# Mutations in a Minibinder for a Bacterial COQ10 START Domain Protein

The target was a bacterial coenzyme Q-binding protein COQ10 START domain-containing protein.

Target sequence: MSLPPCRIEASDELFIAAPPHRVWQLLRRMDRWDRWNPHVRMLSARPALNPQRFWWKVSGIRFQSEITAERPTRTLQWRSIGRGLVATRSWLLLSEGEGTRIITHADVEGLALAIRPTASERLLRLRTRQVLAALRAAAESPQELVRAN

Starting binder sequence: EERYRLIIEDDKGNKLVFVITGKSLERYLDSAEEEASSGDSSESETVEVTNLKTGKRVRYEYDPKRGRFLRYLRR

Every structure and binding effect described here was predicted by computation, and none was measured.

## Ile20Met/Arg74Leu

As a result of Ile20Met/Arg74Leu, predicted affinity increased, and this mutant became the working design. In the binder's second strand, Met20 lay against the target's Ile103, as isoleucine had. The binder's loop position 74 made no lasting contact with either side chain. Elsewhere, the binder's Leu16 reached the target's Ala69, and its Glu43 gained a salt bridge to the target's Arg74. Neither mutation could be credited alone.

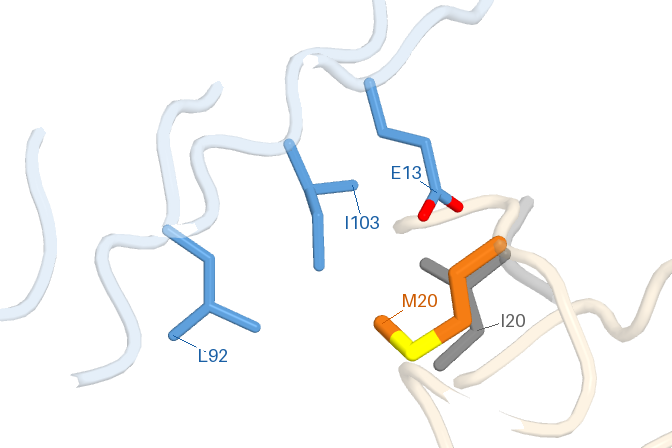
Ile20Met beside the target's Glu13, Leu92 and Ile103, with the old side chain gray, the new one orange and target residues blue. Throughout, dashed lines are the polar contacts of just the one model drawn; the discussion ignores those that don't recur across predictions.

## Lys15Tyr/Glu35Asp

Carrying Lys15Tyr/Glu35Asp, the binder was predicted to bind like the working design, which was retained. Strand position 15 kept its hydrogen bond to the target's Gln77, a backbone interaction that needs no particular side chain. On the binder's helix, the shorter Asp35 still formed a salt bridge with the target's Arg71.

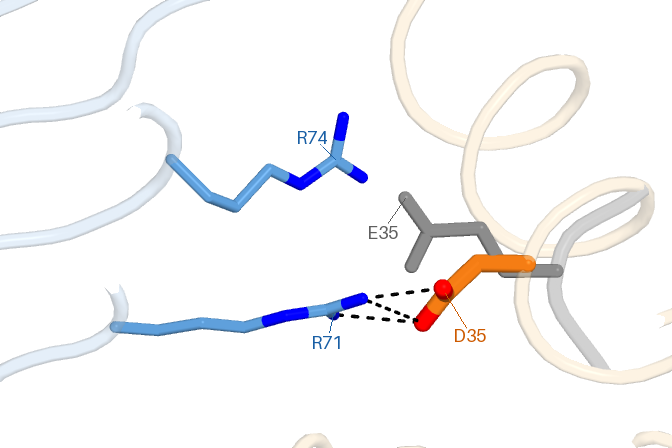
Glu35Asp with the target's Arg71 and Arg74.

## Phe18Leu/Val19Ala

The Phe18Leu/Val19Ala mutant bound about equally well in the prediction and was not adopted. In the second strand, Phe18 had covered the target's Ser90, Trp91, Leu92 and Ile103, and leucine lost only Trp91. Ala19 merely grazed the target's Ser11, on which valine had rested. Leucine apparently preserved enough nonpolar surface to serve this patch.

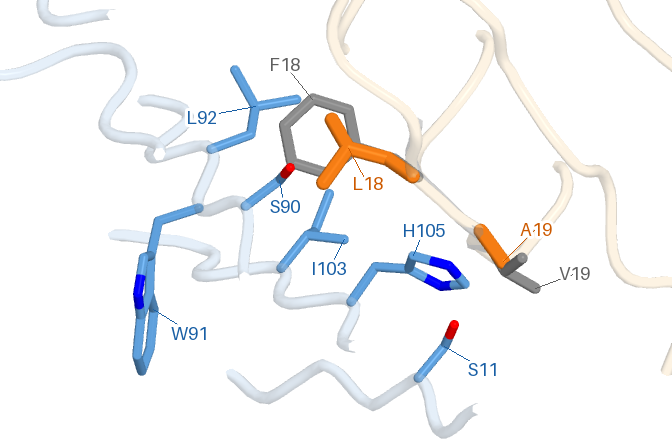
Phe18Leu/Val19Ala with the target's Ser11, Ser90, Trp91, Leu92, Ile103 and His105.

## Arg3Tyr/Arg27Lys

Following Arg3Tyr/Arg27Lys, the complex showed essentially unchanged predicted binding, so the working design stood. In the first strand, Arg3 had only brushed the target's Ser11, and tyrosine found no stable partner. On the helix, Lys27 preserved the salt bridge to the target's Glu96 and also touched Leu94, as befitted another long, positive side chain.

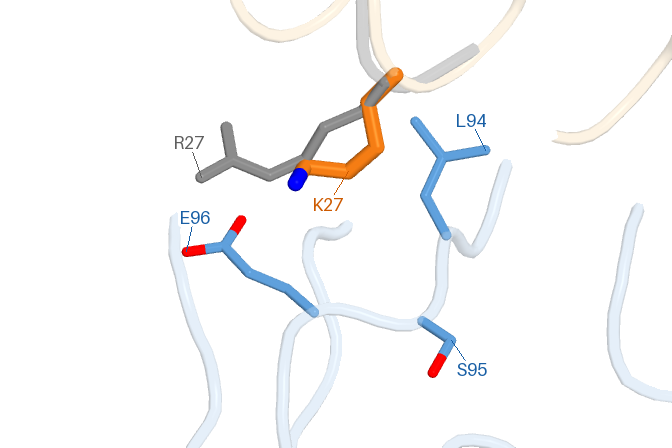
Arg27Lys with the target's Leu94, Ser95 and Glu96.

## Phe18Val/Ser41Glu

Predicted binding after Phe18Val/Ser41Glu was weaker, and the mutant was discarded. Of the target patch that phenylalanine had covered, Val18 reached only Leu92. The binder's loop position 41 had no persistent contact before or after. Valine was probably too short where leucine had sufficed, although an indirect effect of Glu41 remained possible.

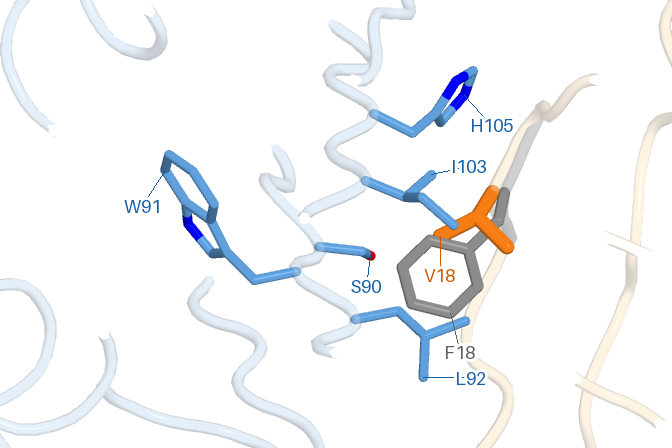
Phe18Val with the target's Ser90, Trp91, Leu92, Ile103 and His105.

## Tyr28Phe/Glu43Leu

When modeled, Tyr28Phe/Glu43Leu appeared to leave binding unaffected and was not kept. On the helix, Phe28 lost touch with the target's Arg74 but still lay on Leu92 and Leu94, suggesting that the hydroxyl was dispensable. In the loop, Leu43 gave up glutamate's salt bridges to the target's Arg71 and Arg74 at no evident net cost.

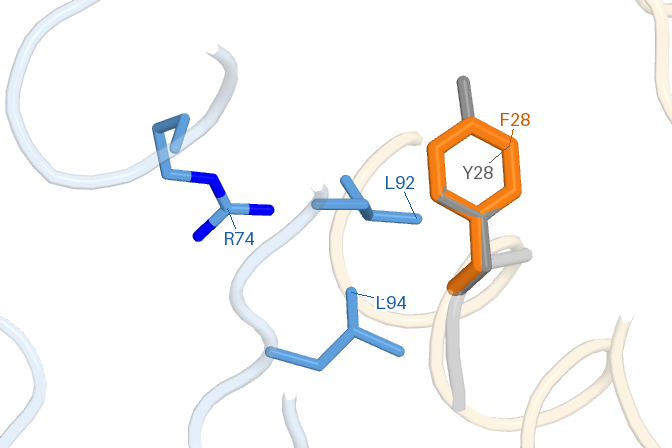
Tyr28Phe with the target's Arg74, Leu92 and Leu94.

## Ser31Ala/Ser42Ala

With Ser31Ala/Ser42Ala, computed affinity held, and the working design stayed. Alanine removed the hydrogen bond from helix position 31 to the target's Arg74, along with loop position 42's faint contact with the target's Arg71. The binder's Glu45 meanwhile paired with Arg71. The acidic loop seemed able to exchange partners, which may have cushioned such losses.

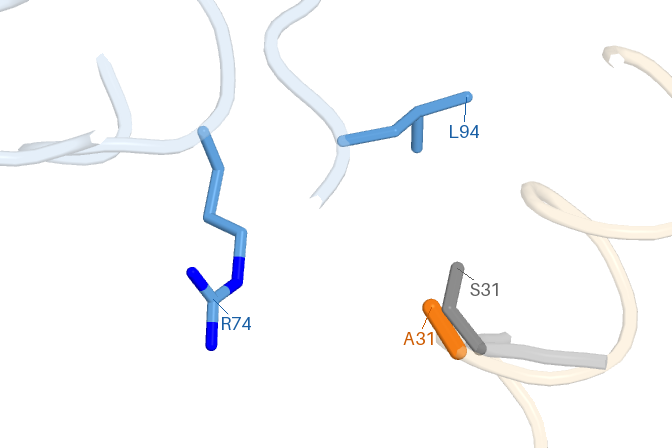
Ser31Ala with the target's Arg74 and Leu94.

## Arg27Lys/Glu35Gln

Bearing Arg27Lys/Glu35Gln, the binder was expected to match the working design and did not replace it. This time Lys27 touched the target's Glu96 without a salt bridge. Neutral Gln35 hydrogen-bonded to the target's Arg71 in place of an ion pair, while the binder's Asp40 supplied a new one. Neither original salt bridge appeared essential.

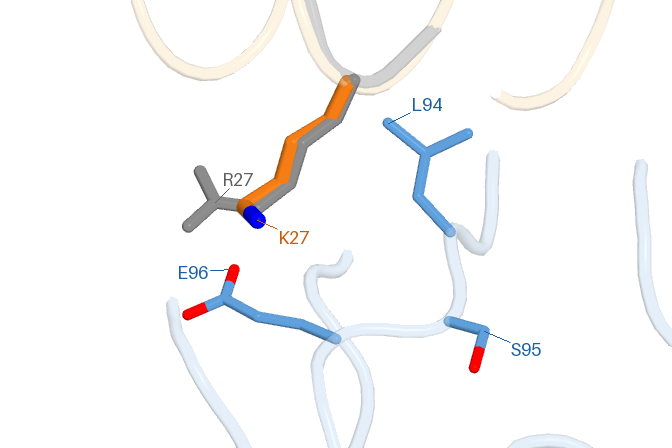
Arg27Lys near the target's Leu94, Ser95 and Glu96.

## Arg3Leu/Arg5Lys

For the Arg3Leu/Arg5Lys mutant, predicted binding was about the same, and neither mutation was carried forward. In the first strand, Leu3 had no lasting target contact. Lys5 maintained the salt bridge to the target's Glu9 and avoided arginine's close approach to the like-charged target Arg7, though without an apparent benefit.

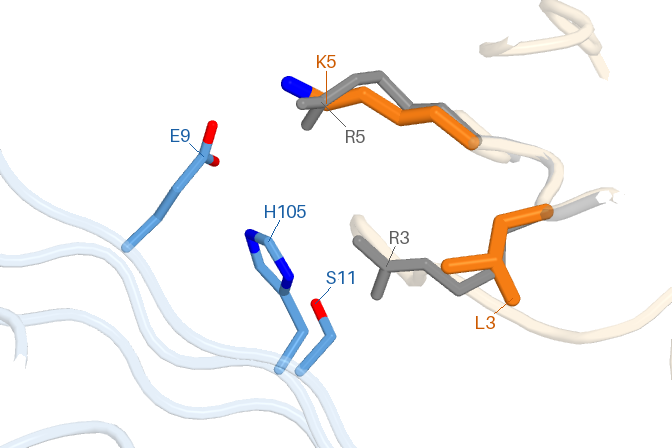
Arg5Lys and Arg3Leu with the target's Glu9, Ser11 and His105.

## Val17Pro/Ser41Tyr

Following Val17Pro/Ser41Tyr, the complex showed improved predicted binding, and this mutant became the working design. In the second strand, Pro17 rested on the target's His105 as valine had, while Tyr41 in the loop made no stable contact. Elsewhere, the binder's Ile8 reached the target's Leu92, and its Lys23 met the target's Arg101 despite their like charges, while its Arg27 lost the salt bridge to the target's Glu96. Proline restricts the backbone and may have favored a better seating, but the mutated residues' own contacts did not explain the gain.

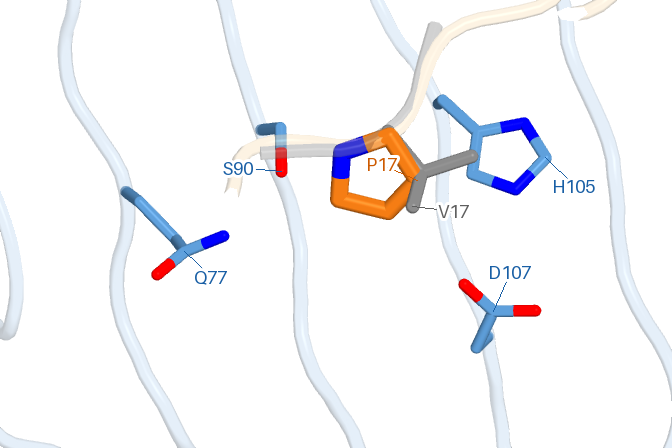
Val17Pro with the target's Gln77, Ser90, His105 and Asp107.

## Arg5Val/Glu35Asp

Binding after Arg5Val/Glu35Asp was predicted to be weaker, and the mutant was set aside. Val5 could not form the salt bridge to the target's Glu9. The binder's Glu35 had by now engaged both Arg71 and Arg74 of the target, whereas aspartate held only Arg71. The earlier tolerance of Asp35 pointed toward position 5, but that result came from a different background.

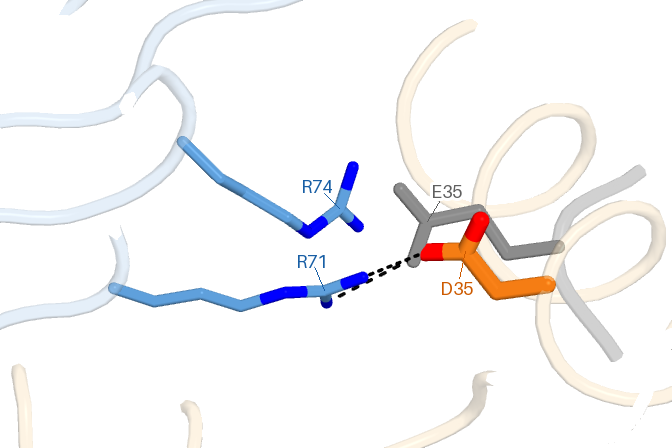
Glu35Asp near the target's Arg71 and Arg74.

## Lys15Met/Tyr28Val

In the model, Lys15Met/Tyr28Val appeared to impair binding severely and was rejected. Val28 lost the ring's contacts with the target's Leu92 and Leu94, and position 15 lost its backbone bond to the target's Gln77. The binder shifted, and its Thr21 no longer hydrogen-bonded to the target's Glu13. Since Tyr15 and Phe28 had each been tolerated, removal of the ring at position 28 was the likelier cause.

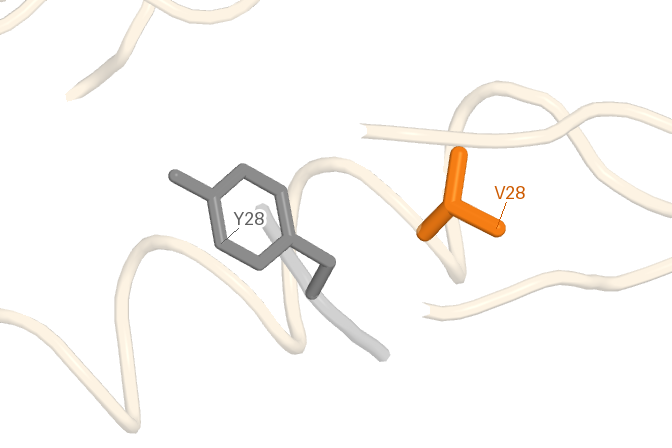
Tyr28Val, with the previous binder laid onto the new pose and no target residue near enough to draw.

## Arg27Tyr/Glu35Arg

As a result of Arg27Tyr/Glu35Arg, predicted affinity decreased, and the working design was retained. Tyr27 still lay against the target's Leu94 and Glu96 but lacked arginine's hydrogen bond to the Ser95 backbone. At position 35, salt bridges to the target's Arg71 and Arg74 gave way to a positive charge beside Arg74. Repulsion plausibly contributed, although the two mutations were not separated.

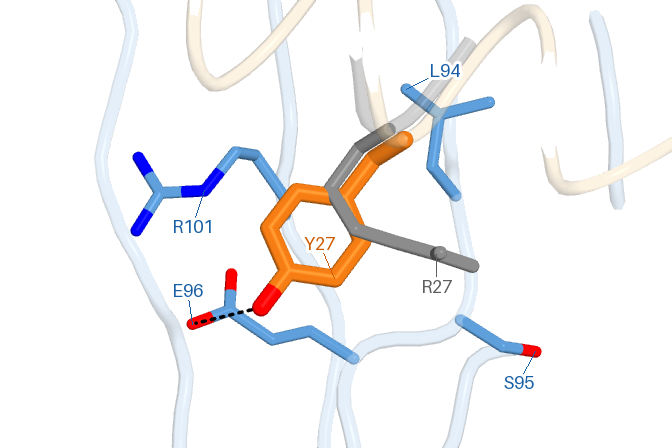
Arg27Tyr with the target's Leu94, Ser95, Glu96 and Arg101.

## Ser24Thr/Glu35Val

Carrying Ser24Thr/Glu35Val, the binder was predicted to perform like the working design and was not taken forward. On the helix, Thr24 kept the hydrogen bond to the target's Glu13 and the contact with Ile103, and added packing against Glu13 and Arg101. Val35 abandoned its salt bridges to the target's arginines. Either those were dispensable or threonine offset their loss.

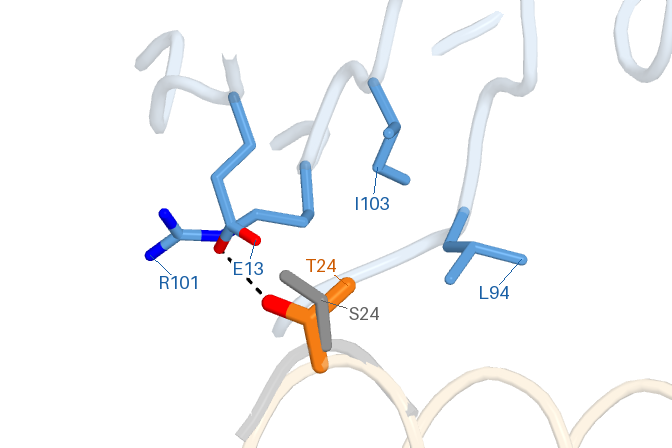
Ser24Thr with the target's Glu13, Leu94, Arg101 and Ile103.

## Pro17Val/Glu35Asp

The Pro17Val/Glu35Asp mutant bound less well in the prediction and was dropped. The restored Val17 still touched the target's His105, but the binder's Ile8 left the target's Leu92 and its Leu16 left the target's Ser90. Asp35 paired with the target's Arg74 alone. Because Tyr41 was still present, the result hinted that proline had driven the earlier gain, though Asp35 could have shared in this decline.

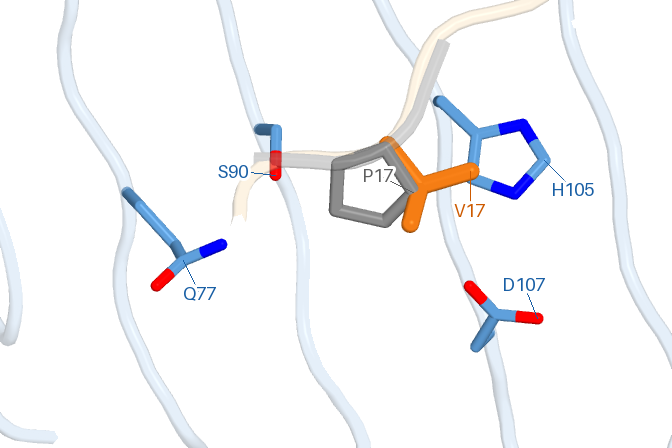
Pro17Val with the target's Gln77, Ser90, His105 and Asp107.

## Phe18Trp/Ser31Met

Following Phe18Trp/Ser31Met, the complex showed greatly impaired predicted binding, and the working design stood. Trp18 touched the target's Ser90, Trp91 and Leu92 but missed Ile103. Met31 traded a hydrogen bond to the target's Arg74 for packing on Arg74, Leu94 and Ser95. The binder's Lys15 also lost its backbone bond to the target's Gln77. Added bulk at either site may have pried the surfaces apart.

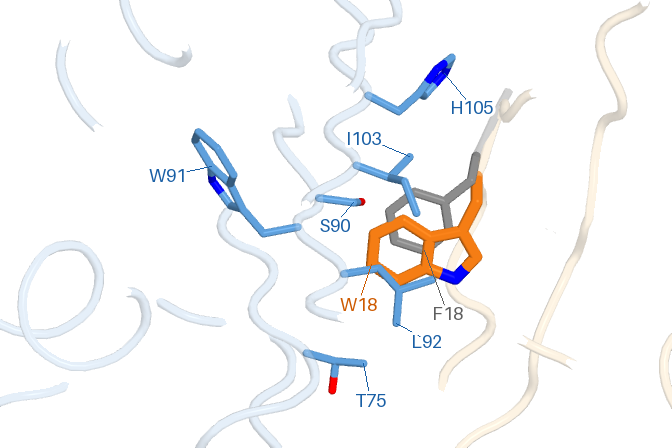
Phe18Trp with the target's Thr75, Ser90, Trp91, Leu92, Ile103 and His105.

## Ser24Asn/Ser31Asp

Computed binding after Ser24Asn/Ser31Asp was weaker, and the mutant was not kept. Asn24 touched the target's Arg101 and Ile103 but no longer hydrogen-bonded to Glu13, and the binder's Thr21 lost its backbone bond to that same glutamate. Asp31 bonded to the target's Ser95 backbone instead of Arg74. Since Ala31 had forgone the Arg74 bond harmlessly, disruption around Glu13 seemed the better explanation, though aspartate was not cleared.

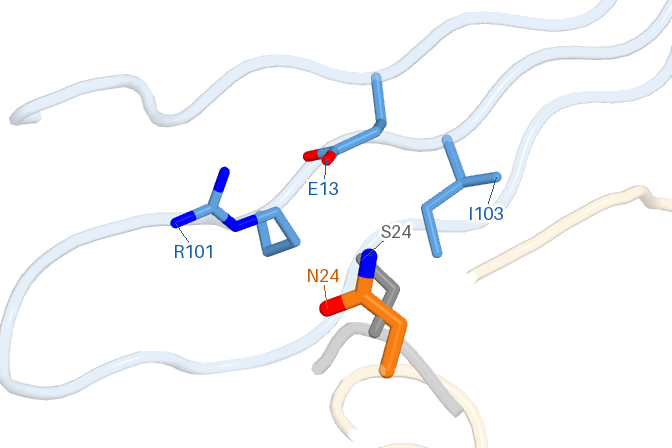
Ser24Asn with the target's Glu13, Arg101 and Ile103.

## Phe18Arg/Arg27Lys

When modeled, Phe18Arg/Arg27Lys appeared to impair binding greatly and was rejected. Arg18 hydrogen-bonded to the target's Thr75 but kept only Leu92 of the original patch. Lys27 retained contact with the target's Glu96 while losing Leu94 and Ser95. Lysine had been tolerated there in earlier backgrounds, so placing a charge on the largely nonpolar patch was the probable cause.

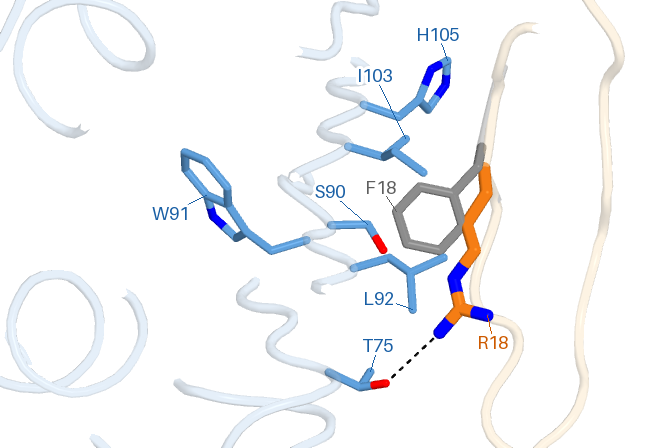
Phe18Arg with the target's Thr75, Ser90, Trp91, Leu92, Ile103 and His105.

## The Final Design

The best design carried Val17Pro/Ile20Met/Ser41Tyr/Arg74Leu. It was predicted to bind far better than the starting binder, with a confidently modeled interface.

Final binder sequence: EERYRLIIEDDKGNKLPFVMTGKSLERYLDSAEEEASSGDYSESETVEVTNLKTGKRVRYEYDPKRGRFLRYLLR

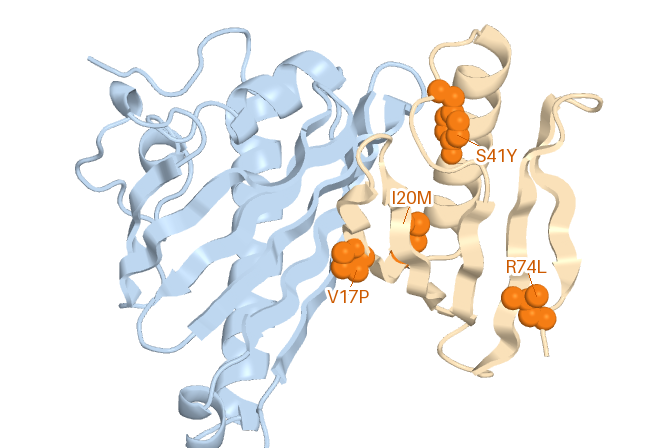
The final complex, with the target pale blue, the binder pale orange and side chains that differ from the start as orange spheres.

## What the Target Wants from a Binder

The predictions favored a binder strand and helix that together covered the target's Leu92, Leu94 and Ile103. Binder position 18 suited phenylalanine or leucine, and position 28 an aromatic ring. Proline at 17 and methionine at 20 accompanied the predicted gains, each alongside a mutation with no direct target contact.

Around this core, the predictions favored backbone hydrogen bonds from binder positions 15 and 21 to the target's Gln77 and Glu13, serine or threonine at 24 to engage Glu13, and arginine or lysine at 5 to pair with Glu9. Serine or alanine suited position 31, and arginine or lysine position 27. Acidic residues at 35 and in the following loop complemented the target's Arg71 and Arg74, although individual salt bridges there were often expendable.

The predictions argued against valine, tryptophan or arginine at binder position 18, loss of the ring at 28, loss of the charge at 5, asparagine at 24, methionine or aspartate at 31, and a positive charge at 35. Each was seen only alongside another mutation, so these cautions remained inferences.